# Antibody variants against the molybdopterin synthase sulfur carrier subunit

The target is the molybdopterin synthase sulfur carrier subunit from Bacillaceae: MIKVLLFAHLKDALGKEEVSIDAAGLTIAAVKEKLAADFKLEGLDAVMAAVNEEFADEDTVVTDGDIVAFIPPVSGG

The starting antibody Fv, numbered sequentially along each chain: VH: QVQLVQSGAEVKKPGASVKVSCKAFGYDFTLEFTHWVRQAPGQGLEWVGWIIAQIGLTNYAQKFQGRVTMTRDTSISTAYMELSRLRSDDTAVYYCARGNLRILALDIWGQGTMVTVSS VL: DIQMTQSPSSVSASVGDRVTIACRASESIGSFLNWYQQRPGKAPQLLIYAASTLQSGVPSRFSGSGSGTDFTLTINSLQPEDFATYYCQQAGNQTTTFGGGTKLEIK

A model of the two together, with the target as the first chain:
Amino acid sequence: MIKVLLFAHLKDALGKEEVSIDAAGLTIAAVKEKLAADFKLEGLDAVMAAVNEEFADEDTVVTDGDIVAFIPPVSGG
Amino acid sequence: QVQLVQSGAEVKKPGASVKVSCKAFGYDFTLEFTHWVRQAPGQGLEWVGWIIAQIGLTNYAQKFQGRVTMTRDTSISTAYMELSRLRSDDTAVYYCARGNLRILALDIWGQGTMVTVSS
Amino acid sequence: DIQMTQSPSSVSASVGDRVTIACRASESIGSFLNWYQQRPGKAPQLLIYAASTLQSGVPSRFSGSGSGTDFTLTINSLQPEDFATYYCQQAGNQTTTFGGGTKLEIK
């Protein structure tokens, strides 16, 4: 299980600021696909990603207990 | 009322460290960026870095890498900036500001904290 | 890092004048540019974000324009409270930089 934190319009689309999902062992890219599929969440293409207290790229693998954040760019971009 | 309230003025000697606090009121501190911006006497604004309080993610201007540490205590809605190995050209007013994620702008500013570094 | 160049560094003007302040980015930043006003002894205040959108409570005599690398802040019909220093800022999502400032002084 990982905790996903969502900000700004991503938070609004989900209706809450966090969600727990079964995604340990997935890459950040795969976590984005899972969120899009499971929650119909759009707008994940251009976000900044972090795992715990560090920036993460698309290839970063998440582990059980990780906190993942998706921070969108400025709206309109 | 939305506001940021900073700790009081500091006087330090070269080589020391300073830790400035910034307490947020009237908004959810964890959902936005907190930026730090400094201004030396008679000079312009210089970005130091930001922190996202919920996750503790930081990003610092390259000039301050290795000397600045930004932290927070979410239980009291307070951000901190610590600058180490101070030198006289670190003398400045240090501002915290809310980075509004929806508009990508610094829409709320603290009152500033004067840090004076002198031998 | 993206460098932001403001011009002029200072300008003298009279109440009622129209003043234009320029800001240039070292590379294209789209419309991700903000303007701030700083009165003497005070913290900066946001005036304009996204190049041209006025922050709530900002008088309509302020306007912003531009995109890409060249941006302009215009103040129509200057008021006494407008004599301040103005800063542009590129609004990046990871890092940000300010212009050097433009001091607007009473003639």
């Amino acid at each position: 299980m990982i905790k996903v934190l969502l900000f700004a319009h991503l938070k609004d689309a989900l209706g809450k600021e966090e969600v727990s999902i079964d995604a340990a062992g997935l890459t950040i890219a795969a976590v984005k696909e899972k969120l899009a599929a499971d929650f119909k969440l759009e707008g994940l293409d251009a976000v900044m990603a972090a795992v715990n207290e560090e920036f993460a790229d698309e290839d970063t693998v998440v582990t059980d207990g990780d906190i993942v954040a998706f921070i969108p760019p400025v709206s309109g971009g | 009322q939305v506001q940021l309230v900073q700790s009081g003025a500091e006087v330090k000697k070269p080589g020391a460290s300073v830790k400035v606090s910034c307490k947020a009121f009237g908004y959810d501190f964890t959902l936005e960026f907190t930026h730090w911006v400094r201004q030396a006497p008679g000079q312009g604004l210089e970005w130091v870095g930001w922190i996202i309080a919920q996750i503790g993610l930081t990003n610092y201007a390259q000039k301050f890498q290795g000397r600045v540490t930004m932290t927070r205590d979410t239980s009291i809605s307070t951000a901190y900036m610590e600058l180490s190995r101070l030198r006289s050209d670190d003398t400045a007013v240090y501002y915290c500001a809310r980075g509004n994620l929806r508009i990508l702008a610094l829409d709320i500013w603290g009152q500033g904290t004067m840090v004076t570094v002198s031998s | 890092d993206i460098q932001m160049t403001q011009s002029p560094s200072s300008v003298s003007a009279s109440v009622g004048d129209r003043v234009t302040i320029a800001c240039r980015a070292s590379e294209s930043i789209g419309s991700f540019l903000n303007w701030y006003q700083q009165r003497p002894g005070k913290a900066p205040q946001l005036l304009i974000y996204a190049a041209s959108t006025l922050q709530s409570g900002v008088p309509s005599r302020f306007s912003g324009s531009g995109s890409g690398t060249d941006f302009t802040l215009t103040i129509n019909s200057l008021q006494p409270e407008d004599f301040a220093t103005y800063y542009c800022q590129q609004a990046g999502n990871q890092t940000t930089t300010f212009g050097g400032g433009t001091k607007l002084e009473i003639k």

Every structure and binding outcome here is predicted by computation, and none is measured.

## Step 1: Heavy-chain position 103

The swap is I to T at position 103, in CDR-H3, where the isoleucine has no steady contact with the target. In short, predicted binding moves in neither direction.

The threonine finds no partner either, and heavy-chain F33 loses its contact with target I71. This side chain probably contributes little to the interface. The starting design remains the baseline.

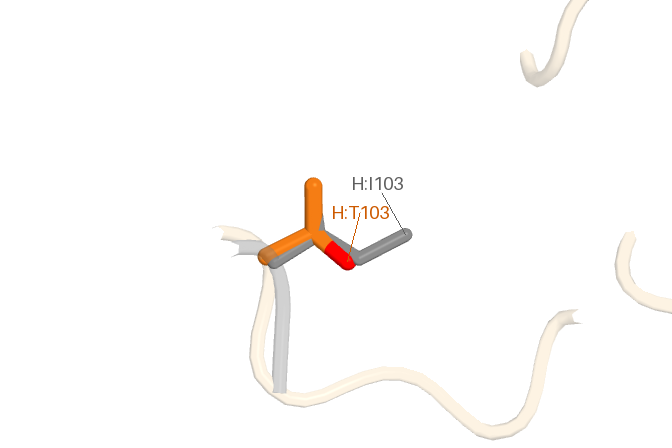
Heavy-chain I to T at position 103, old side chain gray and new orange; target residues, blue in close-ups, are too distant to appear here. Here and below, any dashes link polar atoms that lie close in one sampled model; only those that persist from model to model count as bonds in the text.

## Step 2: Heavy-chain position 57

Next is L to V at position 57, in CDR-H2. The leucine rests against target A50, E54 and F55. The verdict is greatly reduced predicted binding, so the leucine stays.

The variant cannot be placed reliably on the target, leaving no new contacts to inspect. Valine is shorter and branches closer to the backbone, so it may fail to fill the same space.

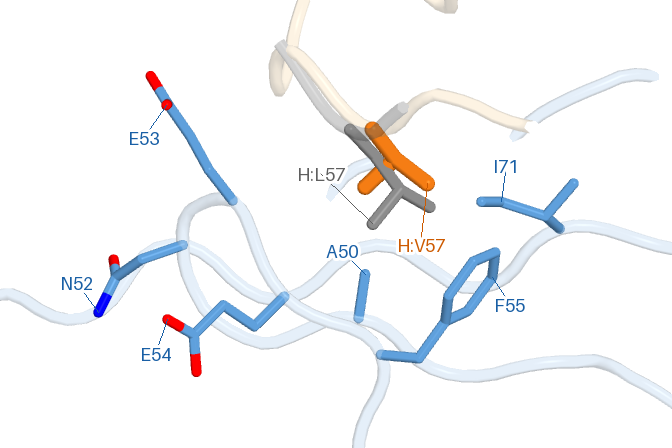
Heavy-chain L to V at position 57, with target A50, E54 and F55.

## Step 3: Heavy-chain position 28

This swap is D to S at position 28, in CDR-H1, where the aspartate lies near the similarly charged target E17. Checked in silico, it looks like a wash and is not kept.

The serine makes no steady contact, while heavy-chain I55 trades target L5 for A50 and I67. Any repulsion between the two acids seems to cost little.

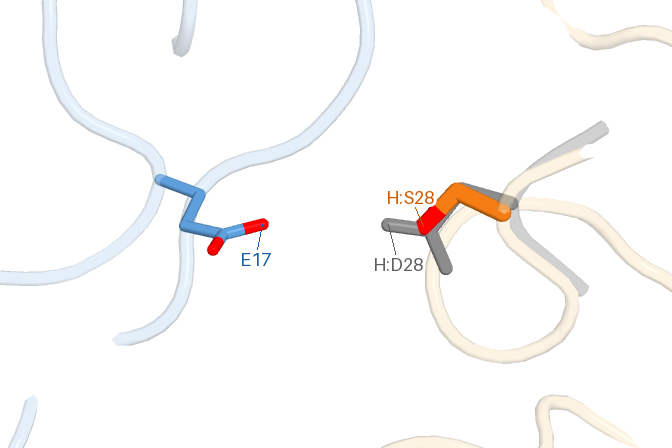
Heavy-chain D to S at position 28, with target E17.

## Step 4: Heavy-chain position 30

Also in CDR-H1, T to A at position 30 replaces a threonine that only grazes target F7. The net effect on predicted binding is essentially none, and the baseline holds.

Alanine grazes the same ring, suggesting that threonine's hydroxyl and methyl groups do little for the interface.

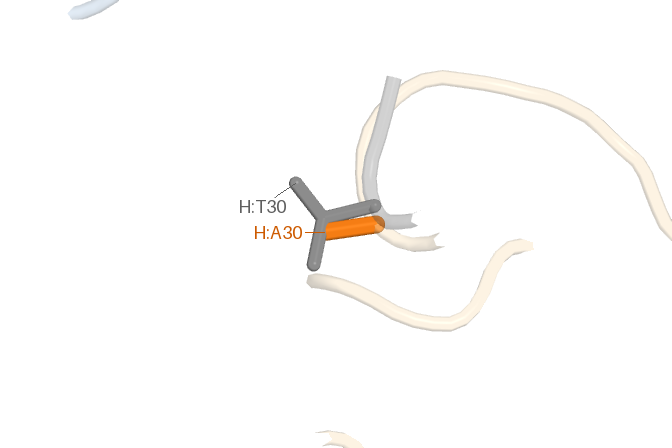
Heavy-chain T to A at position 30, with no target residue near enough to draw.

## Step 5: Heavy-chain position 31

The swap is L to H at position 31, where the CDR-H1 leucine brushes target F7, K11 and E17. The computed verdict is unchanged binding, so the leucine is retained.

Histidine packs against target F7 and E17 and hydrogen-bonds to the latter, while heavy-chain N59 loses target F55. That loss, or the cost of stripping water from polar groups, may offset the new contacts.

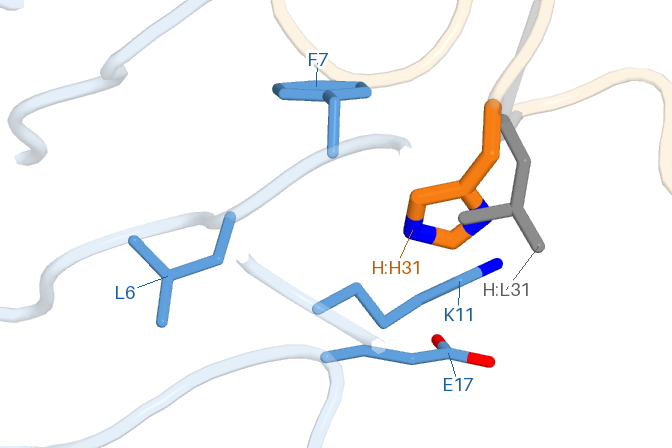
Heavy-chain L to H at position 31, with target F7, K11 and E17.

## Step 6: Heavy-chain position 56 and light-chain position 91

Heavy-chain G to K at position 56 (CDR-H2) comes with light-chain A to W at position 91 (CDR-L3). The glycine just reaches target E53, and the alanine just reaches target V74. In silico, the pair comes out about even, and neither swap is kept.

The lysine now packs against target E53 and the tryptophan against V74, while heavy-chain D28 is no longer close to target E17. The added bulk seems tolerated, though opposing effects could be cancelling.

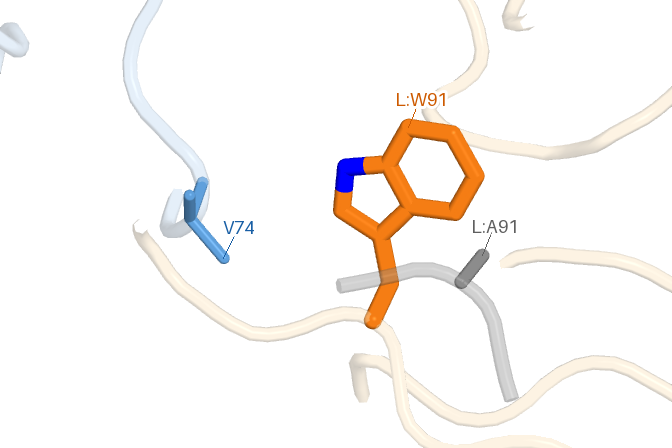
Light-chain A to W at position 91, with target V74.

## Step 7: Heavy-chain position 55

Here the swap is I to N at position 55, in CDR-H2. The isoleucine sits against L5 and A69, both on target strands. Predicted binding heads steeply downward, and the baseline stands.

No dependable bound arrangement emerges. Asparagine is similar in size but polar, and these nonpolar side chains probably offer its amide nothing in exchange for lost water.

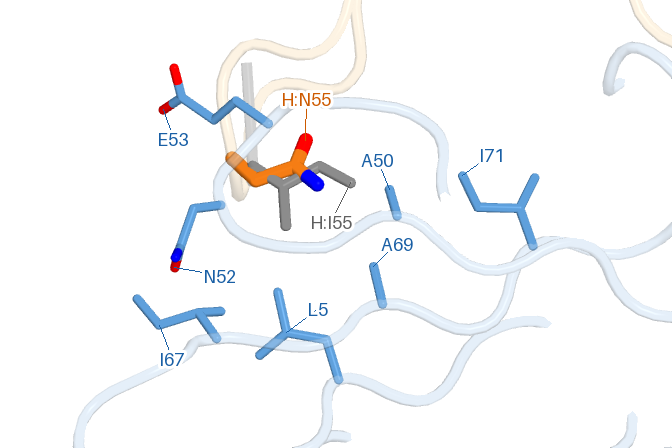
Heavy-chain I to N at position 55, with target L5, A50, I67 and A69.

## Step 8: Light-chain position 93

The swap is N to M at position 93, in CDR-L3, where the asparagine lies against target M48. The verdict is greatly improved predicted binding, and this variant becomes the baseline.

Methionine keeps target M48 and also reaches the loop prolines P72 and P73. Elsewhere, heavy-chain I55 picks up target N52 and I67, and heavy-chain F33 loses target I71. A longer, flexible, nonpolar side chain likely suits this greasy patch better than a short amide.

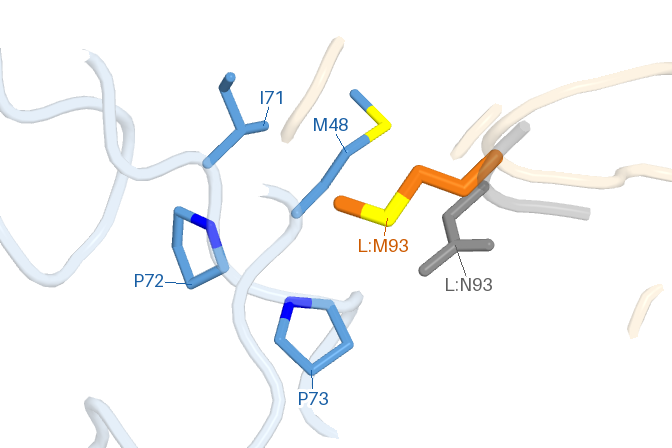
Light-chain N to M at position 93, with target M48, P72 and P73.

## Step 9: Heavy-chain positions 55 and 57

This step combines I to V at position 55 with L to N at position 57. The isoleucine now contacts target A50, N52, I67 and A69, and the leucine contacts A50, E54 and F55. Checked computationally, the pair looks like a major downgrade and is dropped.

The model gives no trustworthy placement. One swap shrinks a hydrophobic side chain and the other turns one polar, so either could be undermining the CDR-H2 packing.

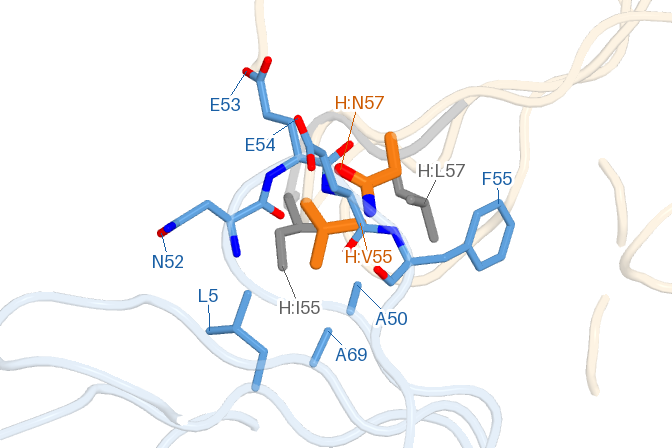
Heavy-chain I to V at position 55 and L to N at position 57, laid onto the earlier design's pose, with target A50, F55 and A69.

## Step 10: Heavy-chain positions 56 and 57

The swaps are G to R at position 56 and L to I at position 57. The glycine skims target E53, while the leucine lies on A50, E54 and F55. The predicted direction for binding is sharply down, so neither is carried forward.

Again the bound arrangement is uncertain. Isoleucine branches near the backbone, as valine does in step 2, hinting that position 57 needs leucine's shape. The arginine could also contribute, although lysine is tolerated there in the step 6 pair.

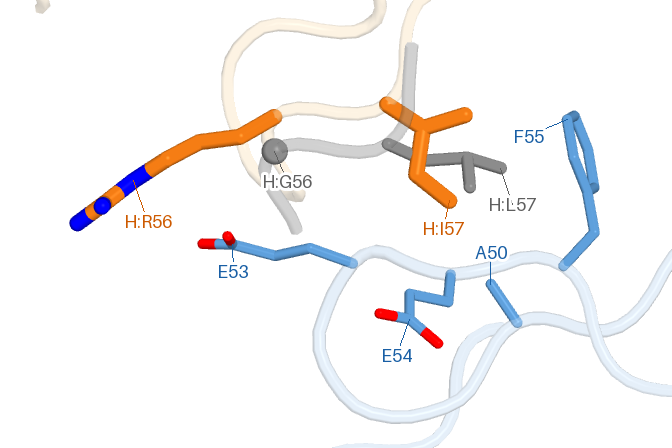
Heavy-chain G to R at position 56 and L to I at position 57, with target A50, E53, E54 and F55.

## Step 11: Heavy-chain positions 31 and 57

Now L to M at position 31 accompanies L to N at position 57. The first leucine lightly touches target F7, K11 and E17, and the second presses on A50, E54 and F55. The modelled verdict is much weaker binding, leaving the baseline as it is.

There is no reliable complex to examine. The swaps are not separated, but position 57 is the likelier cause, since every variant replacing that leucine has fared far worse.

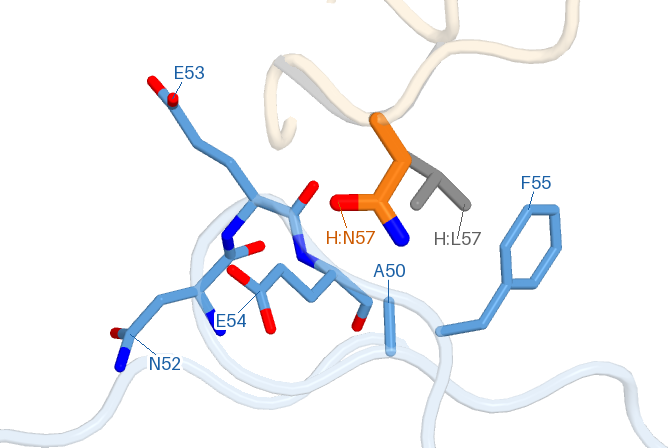
Heavy-chain L to N at position 57, laid onto the earlier design's pose, with target A50, E54 and F55.

## Step 12: Heavy-chain position 101

The swap is L to I at position 101, in CDR-H3, where the leucine contacts the target's strand residues F7 and I71. Tested in silico, it looks like an upgrade and joins light-chain M93 in the baseline.

Isoleucine touches the same residues, so the contacts do not explain the gain. Its different branching may fit the surface more closely or steady the loop.

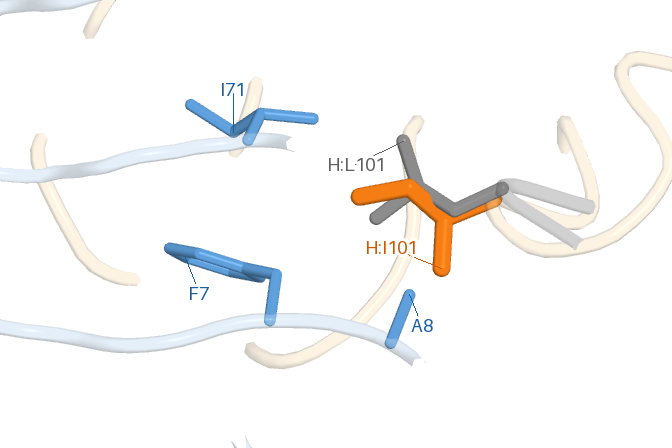
Heavy-chain L to I at position 101, with target F7, A8 and I71.

## Step 13: Heavy-chain positions 31 and 102

This step pairs L to D at position 31 with R to Y at position 102. The leucine now rests on target E17. The CDR-H3 arginine contacts target A8 and forms a salt bridge with D12, close to the positive K11. Overall, predicted binding goes down, and both swaps are discarded.

The aspartate forms a salt bridge with target K11 but sits near the negative E17. The tyrosine packs against target A8 and D12 and hydrogen-bonds to D12, while heavy-chain I55 loses target V68. Either the new repulsion or the loss of arginine's salt bridge could be responsible.

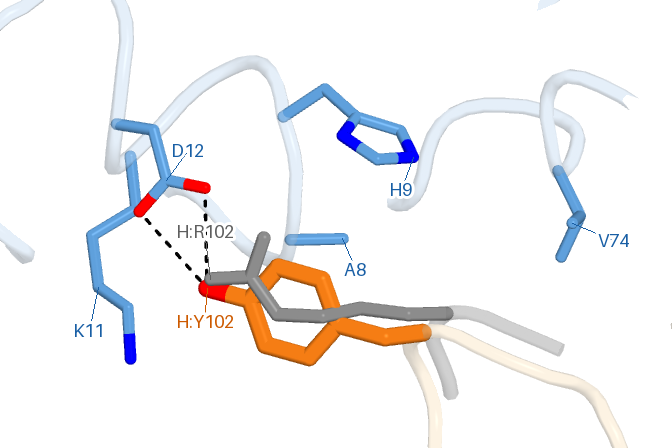
Heavy-chain R to Y at position 102, with target A8, K11 and D12.

## Step 14: Light-chain position 93

The swap is M to S at position 93, where the methionine spans target M48, P72 and P73. The verdict is reduced predicted binding, so methionine stays.

Serine retains target M48 and P73 but misses P72. Heavy-chain Q54 also loses target F7, and heavy-chain I55 loses target V68. Together with step 8, this suggests that the patch rewards nonpolar reach, which neither serine nor asparagine supplies.

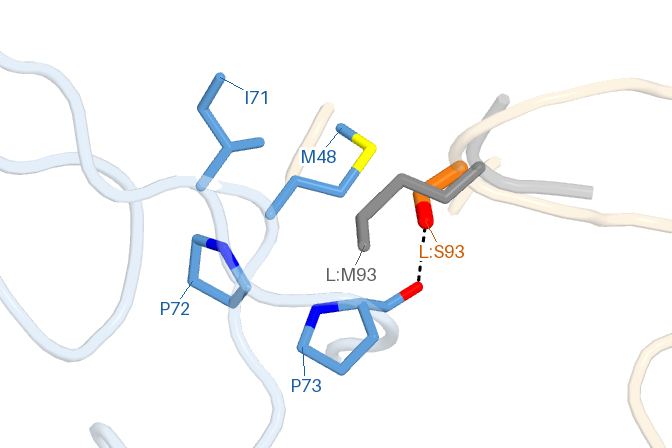
Light-chain M to S at position 93, with target M48, P72 and P73.

## Step 15: Heavy-chain positions 102 and 104

Both swaps are in CDR-H3: R to W at position 102 and L to S at position 104. The arginine touches target A8 and pairs with D12 near K11, and the leucine covers target V74. Checked by computation, this looks like a large downgrade and is not adopted.

Tryptophan lies against target A8, H9 and D12, and serine hydrogen-bonds to the backbone of V74. Heavy-chain F33 gains target I71 and light-chain F32 gains target S75, while heavy-chain I55 loses target V68. The new contacts apparently cannot replace a salt bridge and a hydrophobic contact, though each swap's share is unknown.

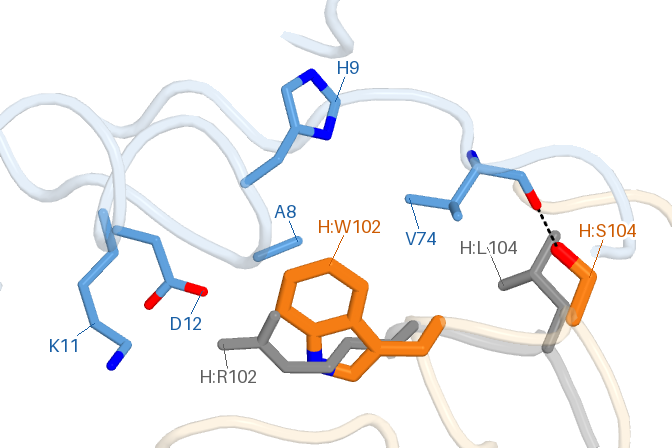
Heavy-chain R to W at position 102 and L to S at position 104, with target A8, H9, D12 and V74.

## Step 16: Light-chain position 31

In CDR-L1, S to N at position 31 replaces a serine with no consistent target contact. The upshot for predicted binding is no real movement, and the baseline holds.

Asparagine only brushes G76, near the target's C-terminus, probably too lightly to matter.

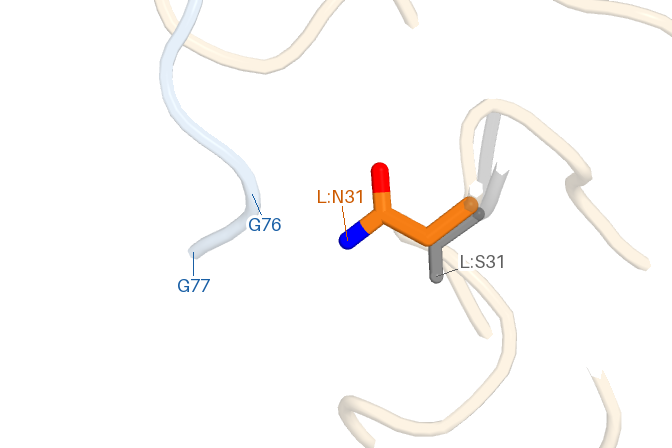
Light-chain S to N at position 31, with target G76 and G77.

## Step 17: Light-chain position 31

The same unengaged serine is swapped again, this time S to Y at position 31. The predicted verdict is unchanged binding, so serine remains.

Even tyrosine only skims target G76, and heavy-chain I55 loses target V68. The target's glycine tail likely offers little surface to grip.

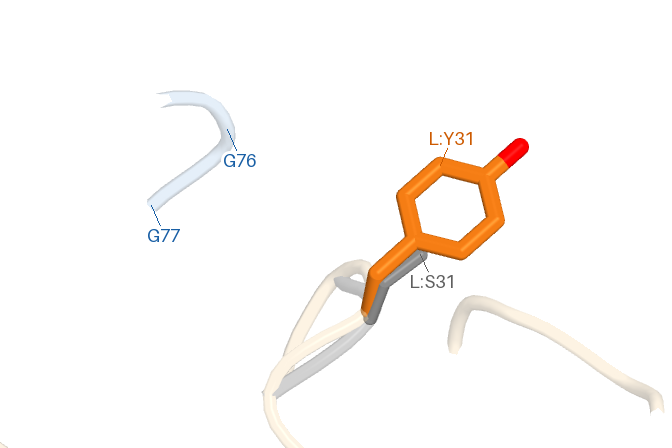
Light-chain S to Y at position 31, with target G76 and G77.

## Step 18: Heavy-chain position 31 and light-chain position 32

Heavy-chain L to F at position 31 comes with light-chain F to L at position 32. The old CDR-H1 leucine contacts target E17, and the old CDR-L1 phenylalanine contacts target V74. In silico, the pair looks like an upgrade, and both swaps enter the baseline.

Heavy-chain F31 packs against target F7 as well as E17. Light-chain L32 has no steady contact, and heavy-chain Q54 loses target F7. The new contact between aromatic rings is a plausible source of the gain, but neither swap is tested alone.

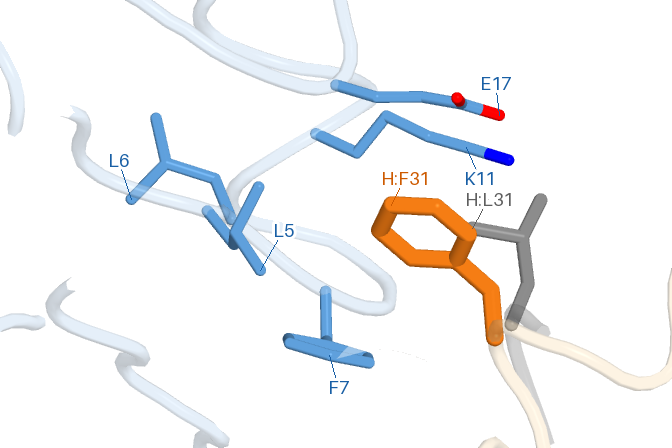
Heavy-chain L to F at position 31, with target F7, K11 and E17.

## The best design overall

The best design carries light-chain L32 and M93 with heavy-chain F31 and I101. It is predicted to bind far better than the starting design, with a confidently modelled interface.

Its sequence: VH: QVQLVQSGAEVKKPGASVKVSCKAFGYDFTFEFTHWVRQAPGQGLEWVGWIIAQIGLTNYAQKFQGRVTMTRDTSISTAYMELSRLRSDDTAVYYCARGNIRILALDIWGQGTMVTVSS VL: DIQMTQSPSSVSASVGDRVTIACRASESIGSLLNWYQQRPGKAPQLLIYAASTLQSGVPSRFSGSGSGTDFTLTINSLQPEDFATYYCQQAGMQTTTFGGGTKLEIK

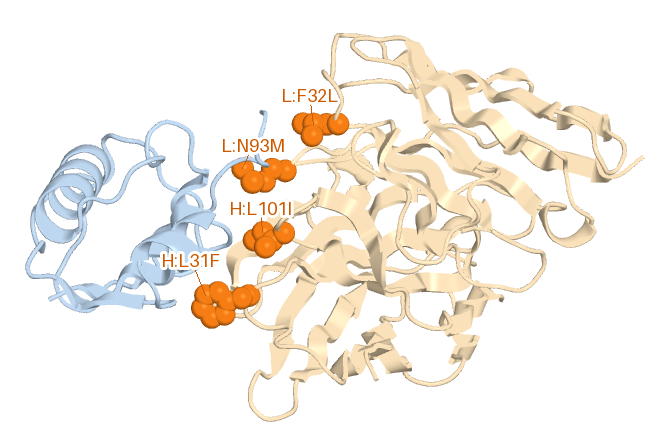
The whole final complex, target pale blue and binder pale orange, with side chains that differ from the start as orange spheres.

## What this target wants from a binder

The predictions favor well-fitted hydrophobic side chains. In CDR-H2, that means heavy-chain I55 against target A50, I67 and A69, and heavy-chain L57 against A50, E54 and F55. Light-chain position 93 does best with methionine reaching across target M48, P72 and P73, and heavy-chain position 101 prefers isoleucine to leucine against target F7 and I71.

Paired swaps give less direct support for an aromatic ring at heavy-chain position 31 beside target F7, for heavy-chain R102 pairing with target D12, and for heavy-chain L104 covering target V74. Heavy-chain W50 and I52 also pack against the target, and heavy-chain R72 forms a salt bridge with target E53, but their importance is untested.

The predictions argue against a polar residue at heavy-chain position 55, a short polar one at light-chain position 93, and replacing heavy-chain L57, even with something as similar as valine. The swaps tried at heavy-chain positions 28, 30 and 103 and light-chain position 31 make little difference. Extra hydrogen bonds are no guarantee of better predicted binding, so the favored approach is to preserve the hydrophobic contacts and refine their shape and reach.